The target is a DUF2922 domain-containing protein from Bacillus sp. FJAT-45350.

Target sequence: MSKVLQLVFNTMGGSKRTFNIVNPAEPVDPVAVKAAMDTIVAEDIFNEGIVSIDRARLTERNVDVIELPMA

Starting antibody Fv, numbered sequentially along each chain: VH: EVQLVESGGGLVQPGGSLRLSCAASGFTVSSYSMTWVRQAPGKGLEWIGYIAAGDGDTYYASWAKSRSTISRDTSKNTVYLQMGSLRAEDMAVYYCARGSRVDPYLIFAWGQGTTVTVSS VL: AIRMTQSPSSFSASTGDRVTITCQASESVGFFFSWYQQKPGKAPKLLIYYSFILRSGVPSRFSGSGSGTDFTLTISSLQPEDFATYYCAQSSYKSGTEPVFGGGTKVEIK

Computed backbone of the complex, before any changes:
């Protein structure tokens, strides 16, 4: 049961590039995240072809185990 | 090509002062946060302070605040560090560094450093 | 102020070894965390920023992980040019906290 902060970018080839941050510190500060994403675009553009920010989202995956009545 | 060249190091006496220069090429110093970091012989890296992109506000480590001044001259594309009241513990290699436009604590480019020796 | 504790402080390794270096922050820094490499007589250089992003030009044998307080740098197969001192650092943009470097981990030839 963990949260993942996804940083999603547009690339030169038209596909998306996503960086996943597992168990991010909360609350997630949108100003700090935007600054980090701006830095990634500005500094790493030639390594991965990243050209712009697409979105950021916080996702959570919950698993509830259903205990089966086994014989 | 991004380059940072520090100068102005050398031998100083205790109680004296230093004035270091960092000449930049390949970018405009006012477009980035410009940072000074030092390293005493055999020791780790120690942040001194930075001058912010754009407005040029300055920020210093608490140990450095009372005796340090960081400035820049955009016409010469150069950043300066002045530090007074020098002690033996100030003996170090002093690096000029370029931060990002928004994160001054993230250093993407470093100069080769200039050495300050404090005599005893 | 935040303290950054690196371990180990030094160790010996051979070419081809898998190397893991750890760093612990006294308070959460989220993912605002970086790794620098420094060779003797040279300036440091940034390897990894925001915990896991390789800087352009850094070999893929380097990787970073962690968030919050516990961070690792891994070199999957140590090369001759990787014998150096590695420093972790806070890279947080916000707040009145002063940036801090870890004490360093020296990787030496066995």
């Amino acid at each position: 049961m963990s949260k993942v902060l996804q940083l999603v970018f547009n690339t030169m080839g038209g596909s998306k590039r996503t960086f996943n941050i597992v168990n991010p510190a909360e609350p997630v500060d949108p100003v700090a995240v935007k600054a980090a994403m701006d830095t990634i675009v500005a500094e790493d553009i030639f390594n991965e072809g990243i050209v712009s920010i697409d979105r950021a989202r916080l996702t959570e995956r919950n698993v509830d185990v259903i205990e089966l009545p086994m014989a | 090509e991004v380059q940072l060249v520090e100068s102005g190091g050398g031998l100083v006496q205790p109680g004296g002062s230093l004035r270091l220069s960092c000449a930049a090429s390949g970018f405009t110093v006012s477009s980035y946060s410009m940072t000074w970091v030092r390293q005493a012989p055999g020791k780790g890296l120690e942040w001194i302070g930075y001058i912010a992109a754009g407005d040029g506000d300055t920020y210093y480590a608490s140990w450095a605040k009372s005796r340090s001044t960081i400035s820049r001259d955009t016409s010469k594309n150069t950043v300066y560090l002045q530090m007074g009241s020098l002690r033996a513990e100030d003996m170090a290699v002093y690096y000029c560094a370029r931060g990002s436009r928004v994160d001054p604590y993230l250093i993407f480019a470093w100069g080769q450093g200039t050495t300050v020796t404090v005599s005893s | 102020a935040i303290r950054m504790t690196q371990s180990p402080s030094s160790f010996s390794a051979s070419t081809g070894d898998r190397v893991t270096i750890t760093c612990q922050a006294s308070e959460s820094v989220g993912f605002f965390f970086s790794w620098y490499q420094q060779k003797p007589g040279k300036a440091p250089k940034l390897l990894i920023y925001y915990s896991f992003i390789l800087r352009s030009g850094v070999p893929s044998r380097f990787s970073g992980s962690g968030s919050g307080t516990d961070f690792t740098l891994t070199i999957s197969s140590l090369q001759p040019e990787d014998f150096a001192t590695y420093y972790c650092a806070q890279s947080s943009y916000k707040s009145g906290t002063e940036p801090v470097f870890g004490g360093g981990t020296k990787v030496e030839i066995k």

Every structure and effect described here comes from computational prediction rather than measurement.

## Trial 1

Problem: Characterise the binding outcome of phenylalanine in place of VL Tyr49 and threonine in place of VL Ile53.

Solution: Predicted binding is impaired, so the starting design remains the template, the best design so far. Framework Tyr49 grazes target Ile40 and Glu43, while Ile53 in CDR-L2 rests against that same isoleucine. After the swaps, the antibody cannot be placed reliably. Smaller, more polar threonine may cover the hydrophobic patch poorly, though the lost tyrosine hydroxyl could also matter.

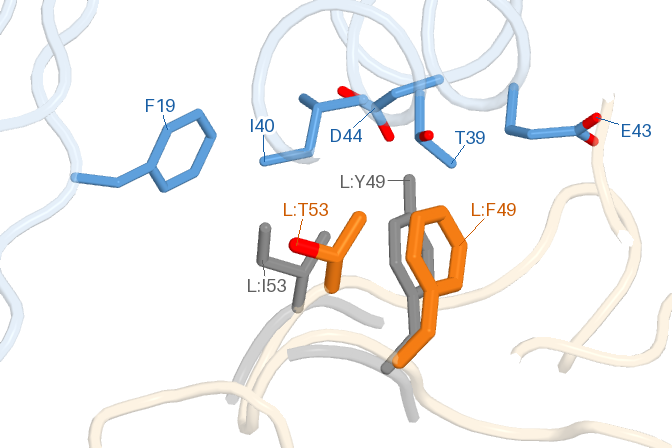
Phenylalanine in place of VL Tyr49 and threonine in place of VL Ile53 (old side chains gray, new orange), with target Phe19, Thr39, Ile40, Glu43 and Asp44 in blue. Dashes in these pictures mark polar contacts in a single prediction; the discussion ignores those that don't recur across predictions.

## Trial 2

Problem: With aspartate in place of both VL Tyr49 and VL Tyr93, is the antibody expected to keep, gain or lose binding?

Solution: It is expected to lose binding, and the template stays. Tyr49 lies beside target Ile40 and Glu43, and Tyr93 in CDR-L3 meets target Ala35. The variant has no dependable binding geometry. Repulsion from the acidic target surface is plausible, but neither swap is tested alone.

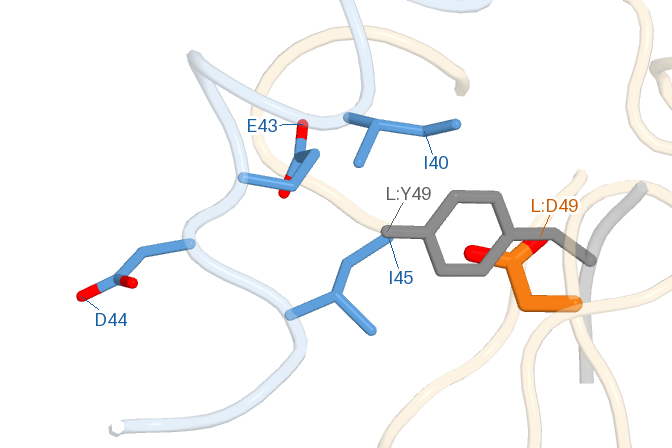
Aspartate in place of VL Tyr49, with target Ile40, Glu43, Asp44 and Ile45.

## Trial 3

Problem: Would asparagine in place of VH Asp103 be worth keeping?

Solution: No, predicted binding declines. This CDR-H3 aspartate only brushes target Thr39, and with the neutral amide the complex becomes uncertain. So slight a contact does not explain the loss.

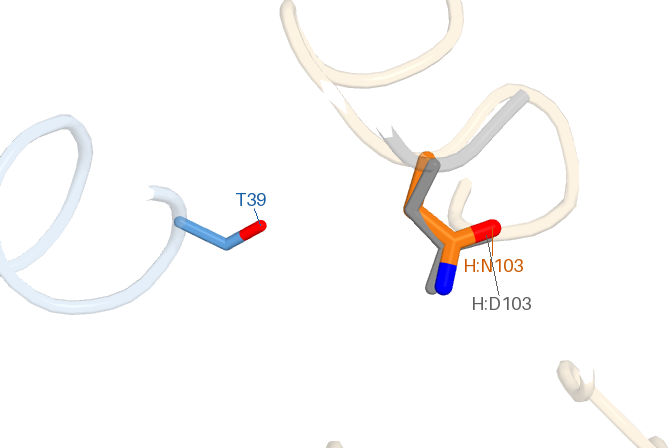
Asparagine in place of VH Asp103, with target Thr39.

## Trial 4

Problem: How does isoleucine in place of VL Phe31 change binding?

Solution: It erodes modelled binding and is dropped. In CDR-L1, Phe31 bridges target Ile21 on a strand and Ala36 on the helix, whereas the variant finds no convincing fit. Isoleucine is also hydrophobic, so the ring's reach and flat shape probably matter.

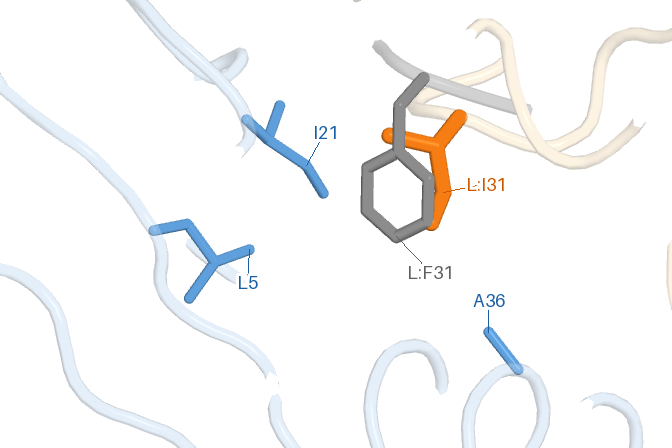
Isoleucine in place of VL Phe31, with target Leu5, Ile21 and Ala36.

## Trial 5

Problem: Is the variant with threonine in place of VH Gly99 and lysine in place of VH Arg101 predicted to be the better binder?

Solution: No, it is predicted to be comparable, and the template stands. Neither glycine nor threonine at this CDR-H3 position steadily touches the target. Arg101 skims target Ala42 and lysine makes no lasting contact, so there seems little to lose.

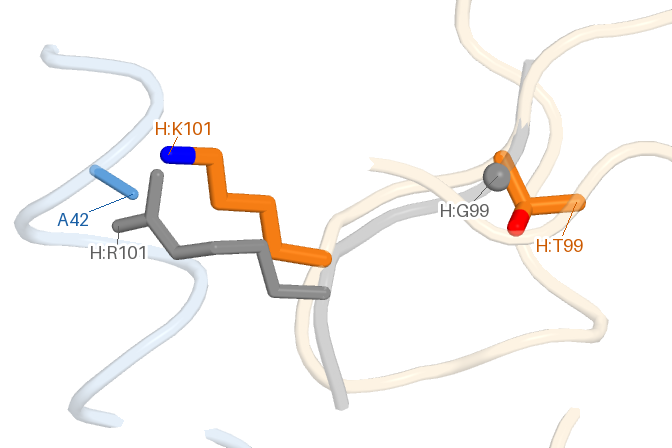
Threonine in place of VH Gly99 and lysine in place of VH Arg101, with target Ala42.

## Trial 6

Problem: Does lysine in place of VH Arg101, alone, undermine what the template does well?

Solution: No, predicted binding keeps pace, and the template is unchanged. A glancing contact with target Ala42 gives way to one with target Glu43. The positive charge is preserved, and neither side chain appears to contribute much here.

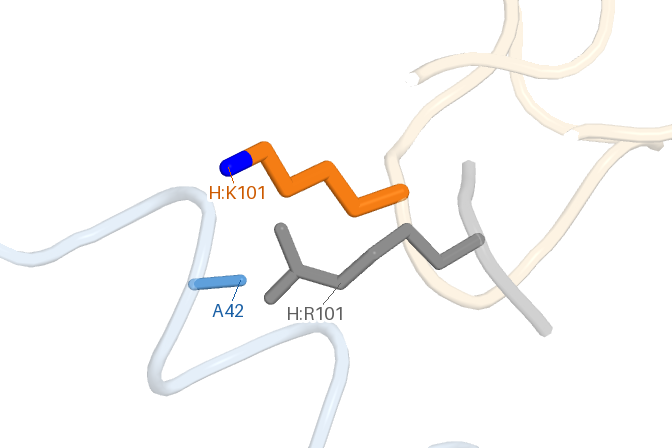
Lysine in place of VH Arg101, with target Ala42.

## Trial 7

Problem: Characterise the effect of lysine in place of VH Tyr32 and asparagine in place of VL Tyr49.

Solution: Computed binding is impaired, and both swaps are discarded. Tyr32 in CDR-H1 has no stable target contact, and Tyr49 only skirts target Ile40 and Glu43, yet the variant's placement is doubtful. Every replacement of Tyr49 so far accompanies a loss, but always with a second swap that could be responsible.

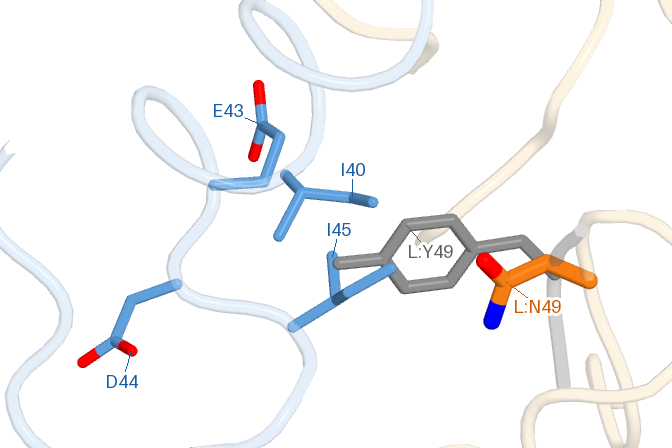
Asparagine in place of VL Tyr49, with target Ile40, Glu43, Asp44 and Ile45.

## Trial 8

Problem: Should the variant with aspartate in place of VL Gly30 keep, gain or lose binding?

Solution: It is predicted to gain binding and becomes the template. The CDR-L1 glycine scarcely reaches Ala25 in a target loop. Aspartate sits against that alanine and hydrogen-bonds to its backbone, plausibly anchoring the loop with an acceptor side chain that glycine lacks. Elsewhere, the VL Leu54 backbone gains a hydrogen bond to target Asn47.

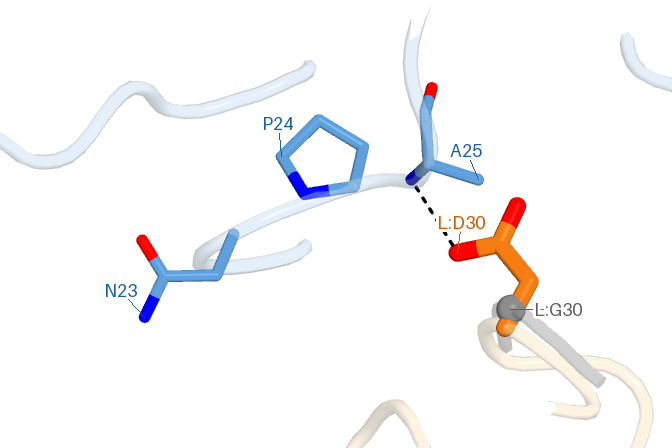
Aspartate in place of VL Gly30, with target Asn23, Pro24 and Ala25.

## Trial 9

Problem: If tyrosine in place of VH Phe108 were adopted, would it be worth keeping?

Solution: No, modelled binding declines. Phe108 in CDR-H3 lies against target Thr39 and Glu43. Tyrosine still meets Glu43 and adds a hydrogen bond to it, but loses the packing against Thr39. The new bond may not repay that loss and the cost of taking a hydroxyl out of water.

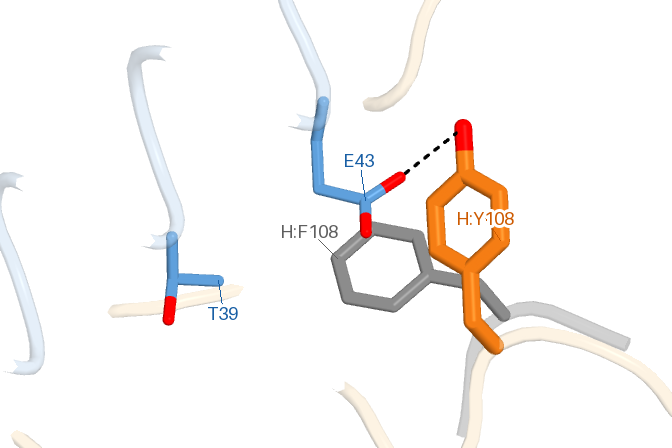
Tyrosine in place of VH Phe108, with target Thr39 and Glu43.

## Trial 10

Problem: Explain briefly how tyrosine in place of VH Phe108 and proline in place of VL Phe32 change binding.

Solution: They erode predicted binding severely, and the template stays. Phe108 contacts target Thr39 and Glu43, and Phe32 in CDR-L1 covers target Ala32. The variant yields no credible complex. Tyrosine alone costs less, so proline probably adds damage by removing a ring or distorting the loop.

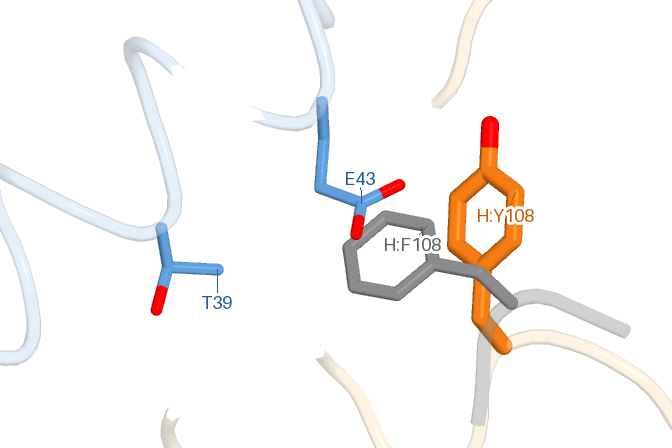
Tyrosine in place of VH Phe108, with target Thr39 and Glu43.

## Trial 11

Problem: Do glutamate in place of VL Phe31 and methionine in place of VL Ser56 make a better binder?

Solution: No, the variant is predicted to be far worse and is set aside. Phe31 covers target Ile21 and Ala36, while Ser56 in CDR-L2 lightly touches target Glu43, Phe46 and Asn47. The new contacts cannot be read reliably. Putting a charge on a hydrophobic patch is the likelier cause, although methionine may contribute.

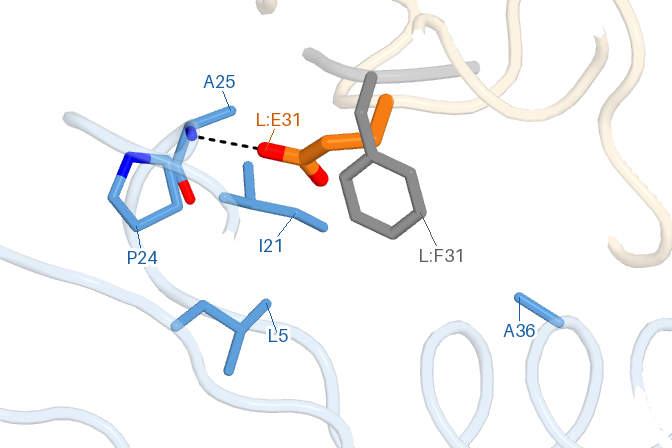
Glutamate in place of VL Phe31, with target Leu5, Ile21, Pro24, Ala25 and Ala36.

## Trial 12

Problem: Do lysine in place of VH Ser100 and histidine in place of VL Asp30 undermine the template?

Solution: Yes, predicted binding falls sharply, and neither is kept. Ser100 in CDR-H3 grazes target Thr39 and Glu43, and Asp30 bonds to the target Ala25 backbone. No clear arrangement emerges after the swaps. Histidine may forfeit that bond, lysine may crowd the helix, or both.

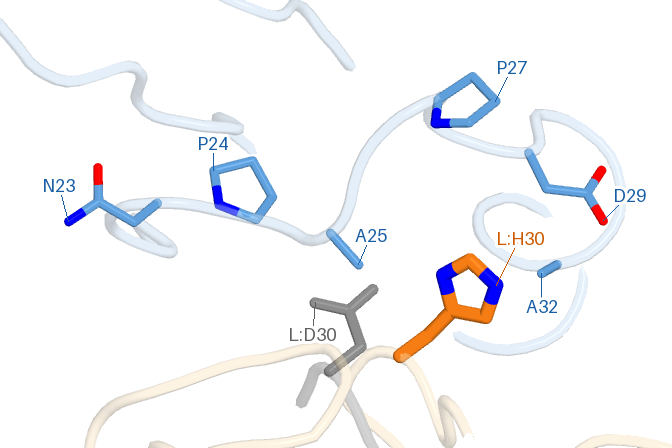
Histidine in place of VL Asp30, with target Asn23, Pro24, Ala25, Pro27, Asp29 and Ala32.

## Trial 13

Problem: Characterise the binding outcome of tryptophan in place of VL Tyr50.

Solution: Modelled binding is greatly impaired, so the template stands. Tyr50 in CDR-L2 nestles against target Ala36, Thr39 and Ile40 and hydrogen-bonds to Thr39. Tryptophan leaves the placement unresolved, suggesting that its double ring is too bulky for this part of the helix.

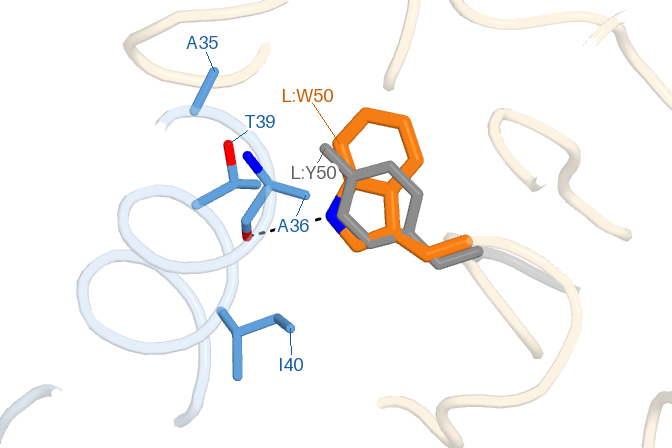
Tryptophan in place of VL Tyr50, with target Ala35, Ala36, Thr39 and Ile40.

## Trial 14

Problem: With asparagine in place of VL Tyr93, is binding expected to be kept, gained or lost?

Solution: It is expected to be kept, and the template does not change. Tyr93 lies across target Val31, Ala32 and Ala35, whereas asparagine makes no persistent contact. The VL Leu54 backbone bond to target Asn47 also disappears. These contacts appear dispensable.

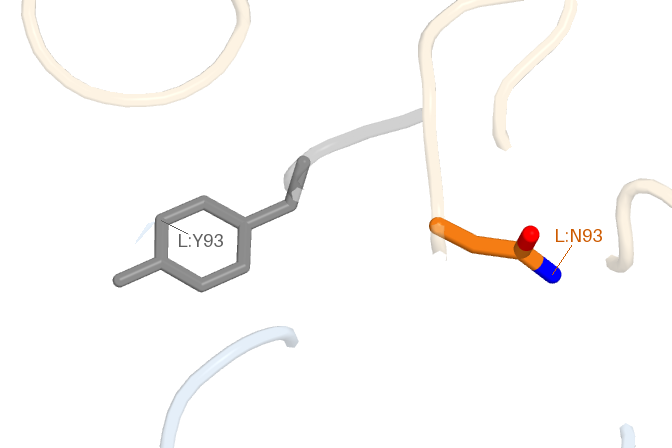
Asparagine in place of VL Tyr93, with the old binder laid onto the new pose and no target residue near enough to draw.

## Trial 15

Problem: Would aspartate in place of VH Phe108 and tryptophan in place of VL Tyr93 be worth keeping?

Solution: No, computed binding declines steeply. Phe108 meets target Thr39 and Glu43, and Tyr93 meets target Val31, Ala32 and Ala35, but the variant has no trustworthy fit. Aspartate may repel Glu43 and tryptophan may crowd the helix; the trial cannot separate these effects.

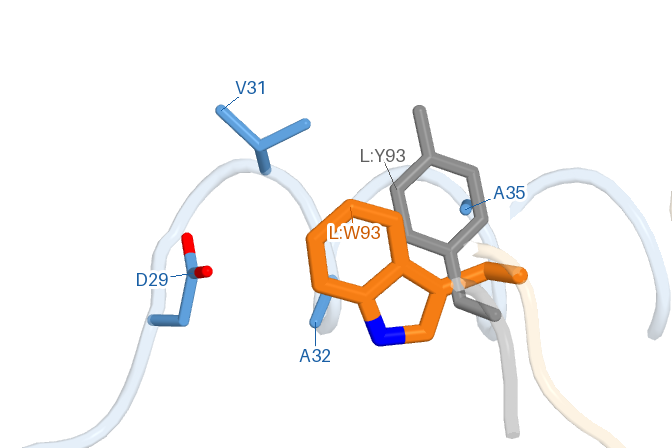
Tryptophan in place of VL Tyr93, with target Asp29, Val31, Ala32 and Ala35.

## Trial 16

Problem: How does valine in place of VL Leu54 change binding?

Solution: It leaves predicted binding about as it is and is not adopted. This CDR-L2 leucine hydrogen-bonds to target Asn47 through its backbone, while valine merely brushes that residue. As in trial 14, the bond seems to count for little.

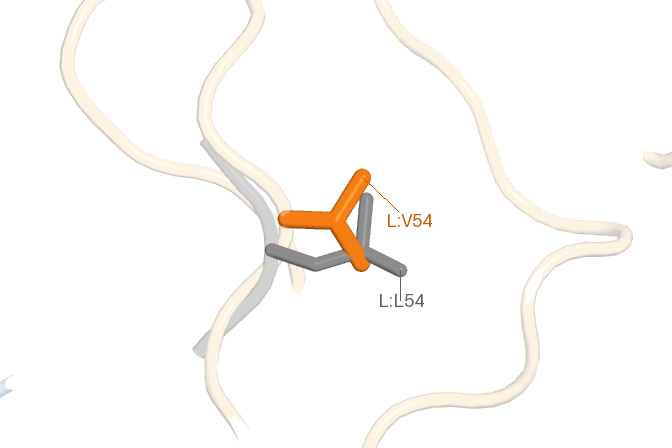
Valine in place of VL Leu54, with no target residue near enough to draw.

## Trial 17

Problem: Is the variant with lysine in place of VH Arg101 and glutamine in place of VL Phe52 predicted to be the better binder?

Solution: Yes, it is predicted better, and both swaps enter the template. Neither residue at VH 101 holds a target contact. Phe52 in CDR-L2 leans on target Phe19 and Ile21. Glutamine keeps the Ile21 contact and hydrogen-bonds to the target Val22 backbone, and an amide is well suited to a strand's exposed backbone. VL Ser56 now presses against target Asn47, which loses its bond to VL Leu54. Since lysine alone is neutral on the earlier template, glutamine probably drives the gain.

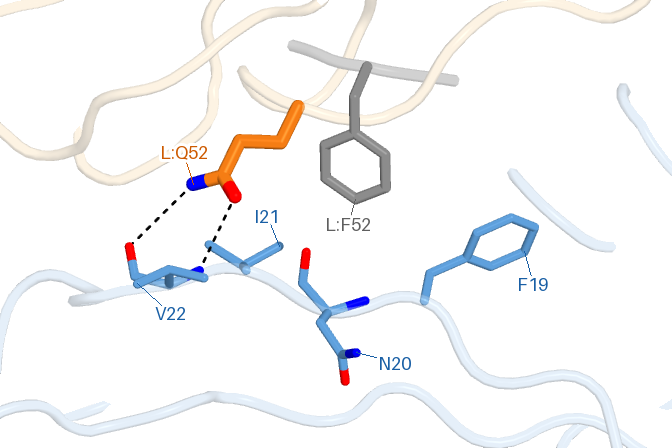
Glutamine in place of VL Phe52, with target Phe19, Asn20, Ile21 and Val22.

## Trial 18

Problem: Do alanine in place of VH Ser100 and phenylalanine in place of VL Tyr50 undermine the template?

Solution: No, they build on its predicted binding, and both are kept. Serine only skims target Thr39 and Glu43, whereas alanine settles against Glu43. Phenylalanine gives up tyrosine's hydrogen bond to target Thr39 but still covers Ala36, Thr39 and Ile40. VH Lys101 gains a backbone hydrogen bond to that threonine and packs against target Ala42. Shedding two hydroxyls may let CDR-H3 sit closer to the helix, though neither swap can be credited alone.

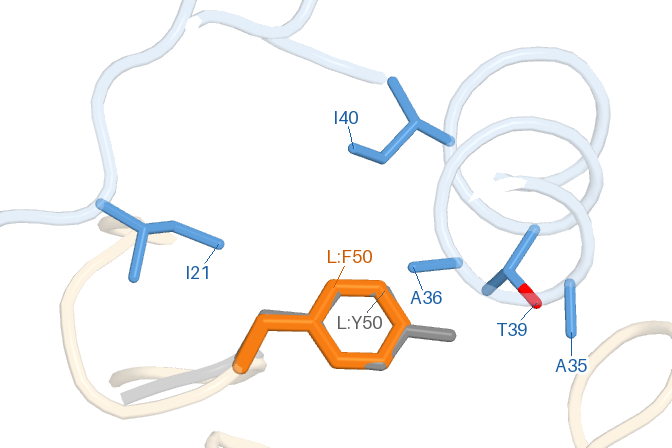
Phenylalanine in place of VL Tyr50, with target Ile21, Ala35, Ala36, Thr39 and Ile40.

## What the predictions favor

The design from trial 18 is the best overall. Its predicted binding is far better than that of the start, and its interface is modelled with moderate confidence. It carries VH Ala100 and Lys101 with VL Asp30, Phe50 and Gln52.

Final sequence: VH: EVQLVESGGGLVQPGGSLRLSCAASGFTVSSYSMTWVRQAPGKGLEWIGYIAAGDGDTYYASWAKSRSTISRDTSKNTVYLQMGSLRAEDMAVYYCARGAKVDPYLIFAWGQGTTVTVSS VL: AIRMTQSPSSFSASTGDRVTITCQASESVDFFFSWYQQKPGKAPKLLIYFSQILRSGVPSRFSGSGSGTDFTLTISSLQPEDFATYYCAQSSYKSGTEPVFGGGTKVEIK

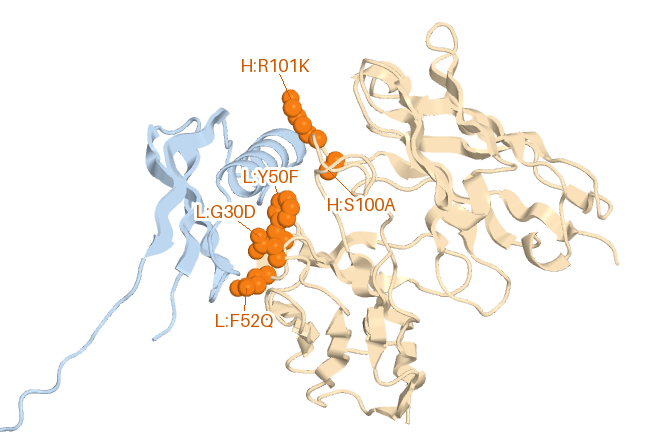
The whole final complex, with the target pale blue, the binder pale orange and side chains that differ from the start as orange spheres.

The predictions favor phenylalanine-sized rings along the target's helix and neighboring strands. VL Phe31 covers target Leu5, Ile21 and Ala36, and VL Phe50 covers target Ala36, Thr39 and Ile40. VL Phe32 meets target Ala32, and VH Phe108 meets target Glu43. Aliphatic VL Ile53 and VH Val102 add packing against target Phe19 and Ala35, respectively.

Around this core, they favor polar side chains able to reach the target's backbone. VL Gln52 bonds to target Val22. VL Asp30 rests against target Ala25, although in the final model the backbone bond there comes from framework VL Ser67. In CDR-H3, a small residue appears to suit VH 100, beside the salt bridge from VH Arg98 to target Glu43, and aspartate is preferred to asparagine at VH 103. VL Tyr93 tolerates asparagine, and VL Leu54 tolerates valine.

Single swaps argue against tryptophan at VL 50, isoleucine at VL 31 and tyrosine at VH 108. Paired swaps argue, less certainly, against acidic residues in the aromatic core, proline at VL 32 and replacing VL Tyr49. An extra hydrogen bond is not enough by itself to improve predicted binding.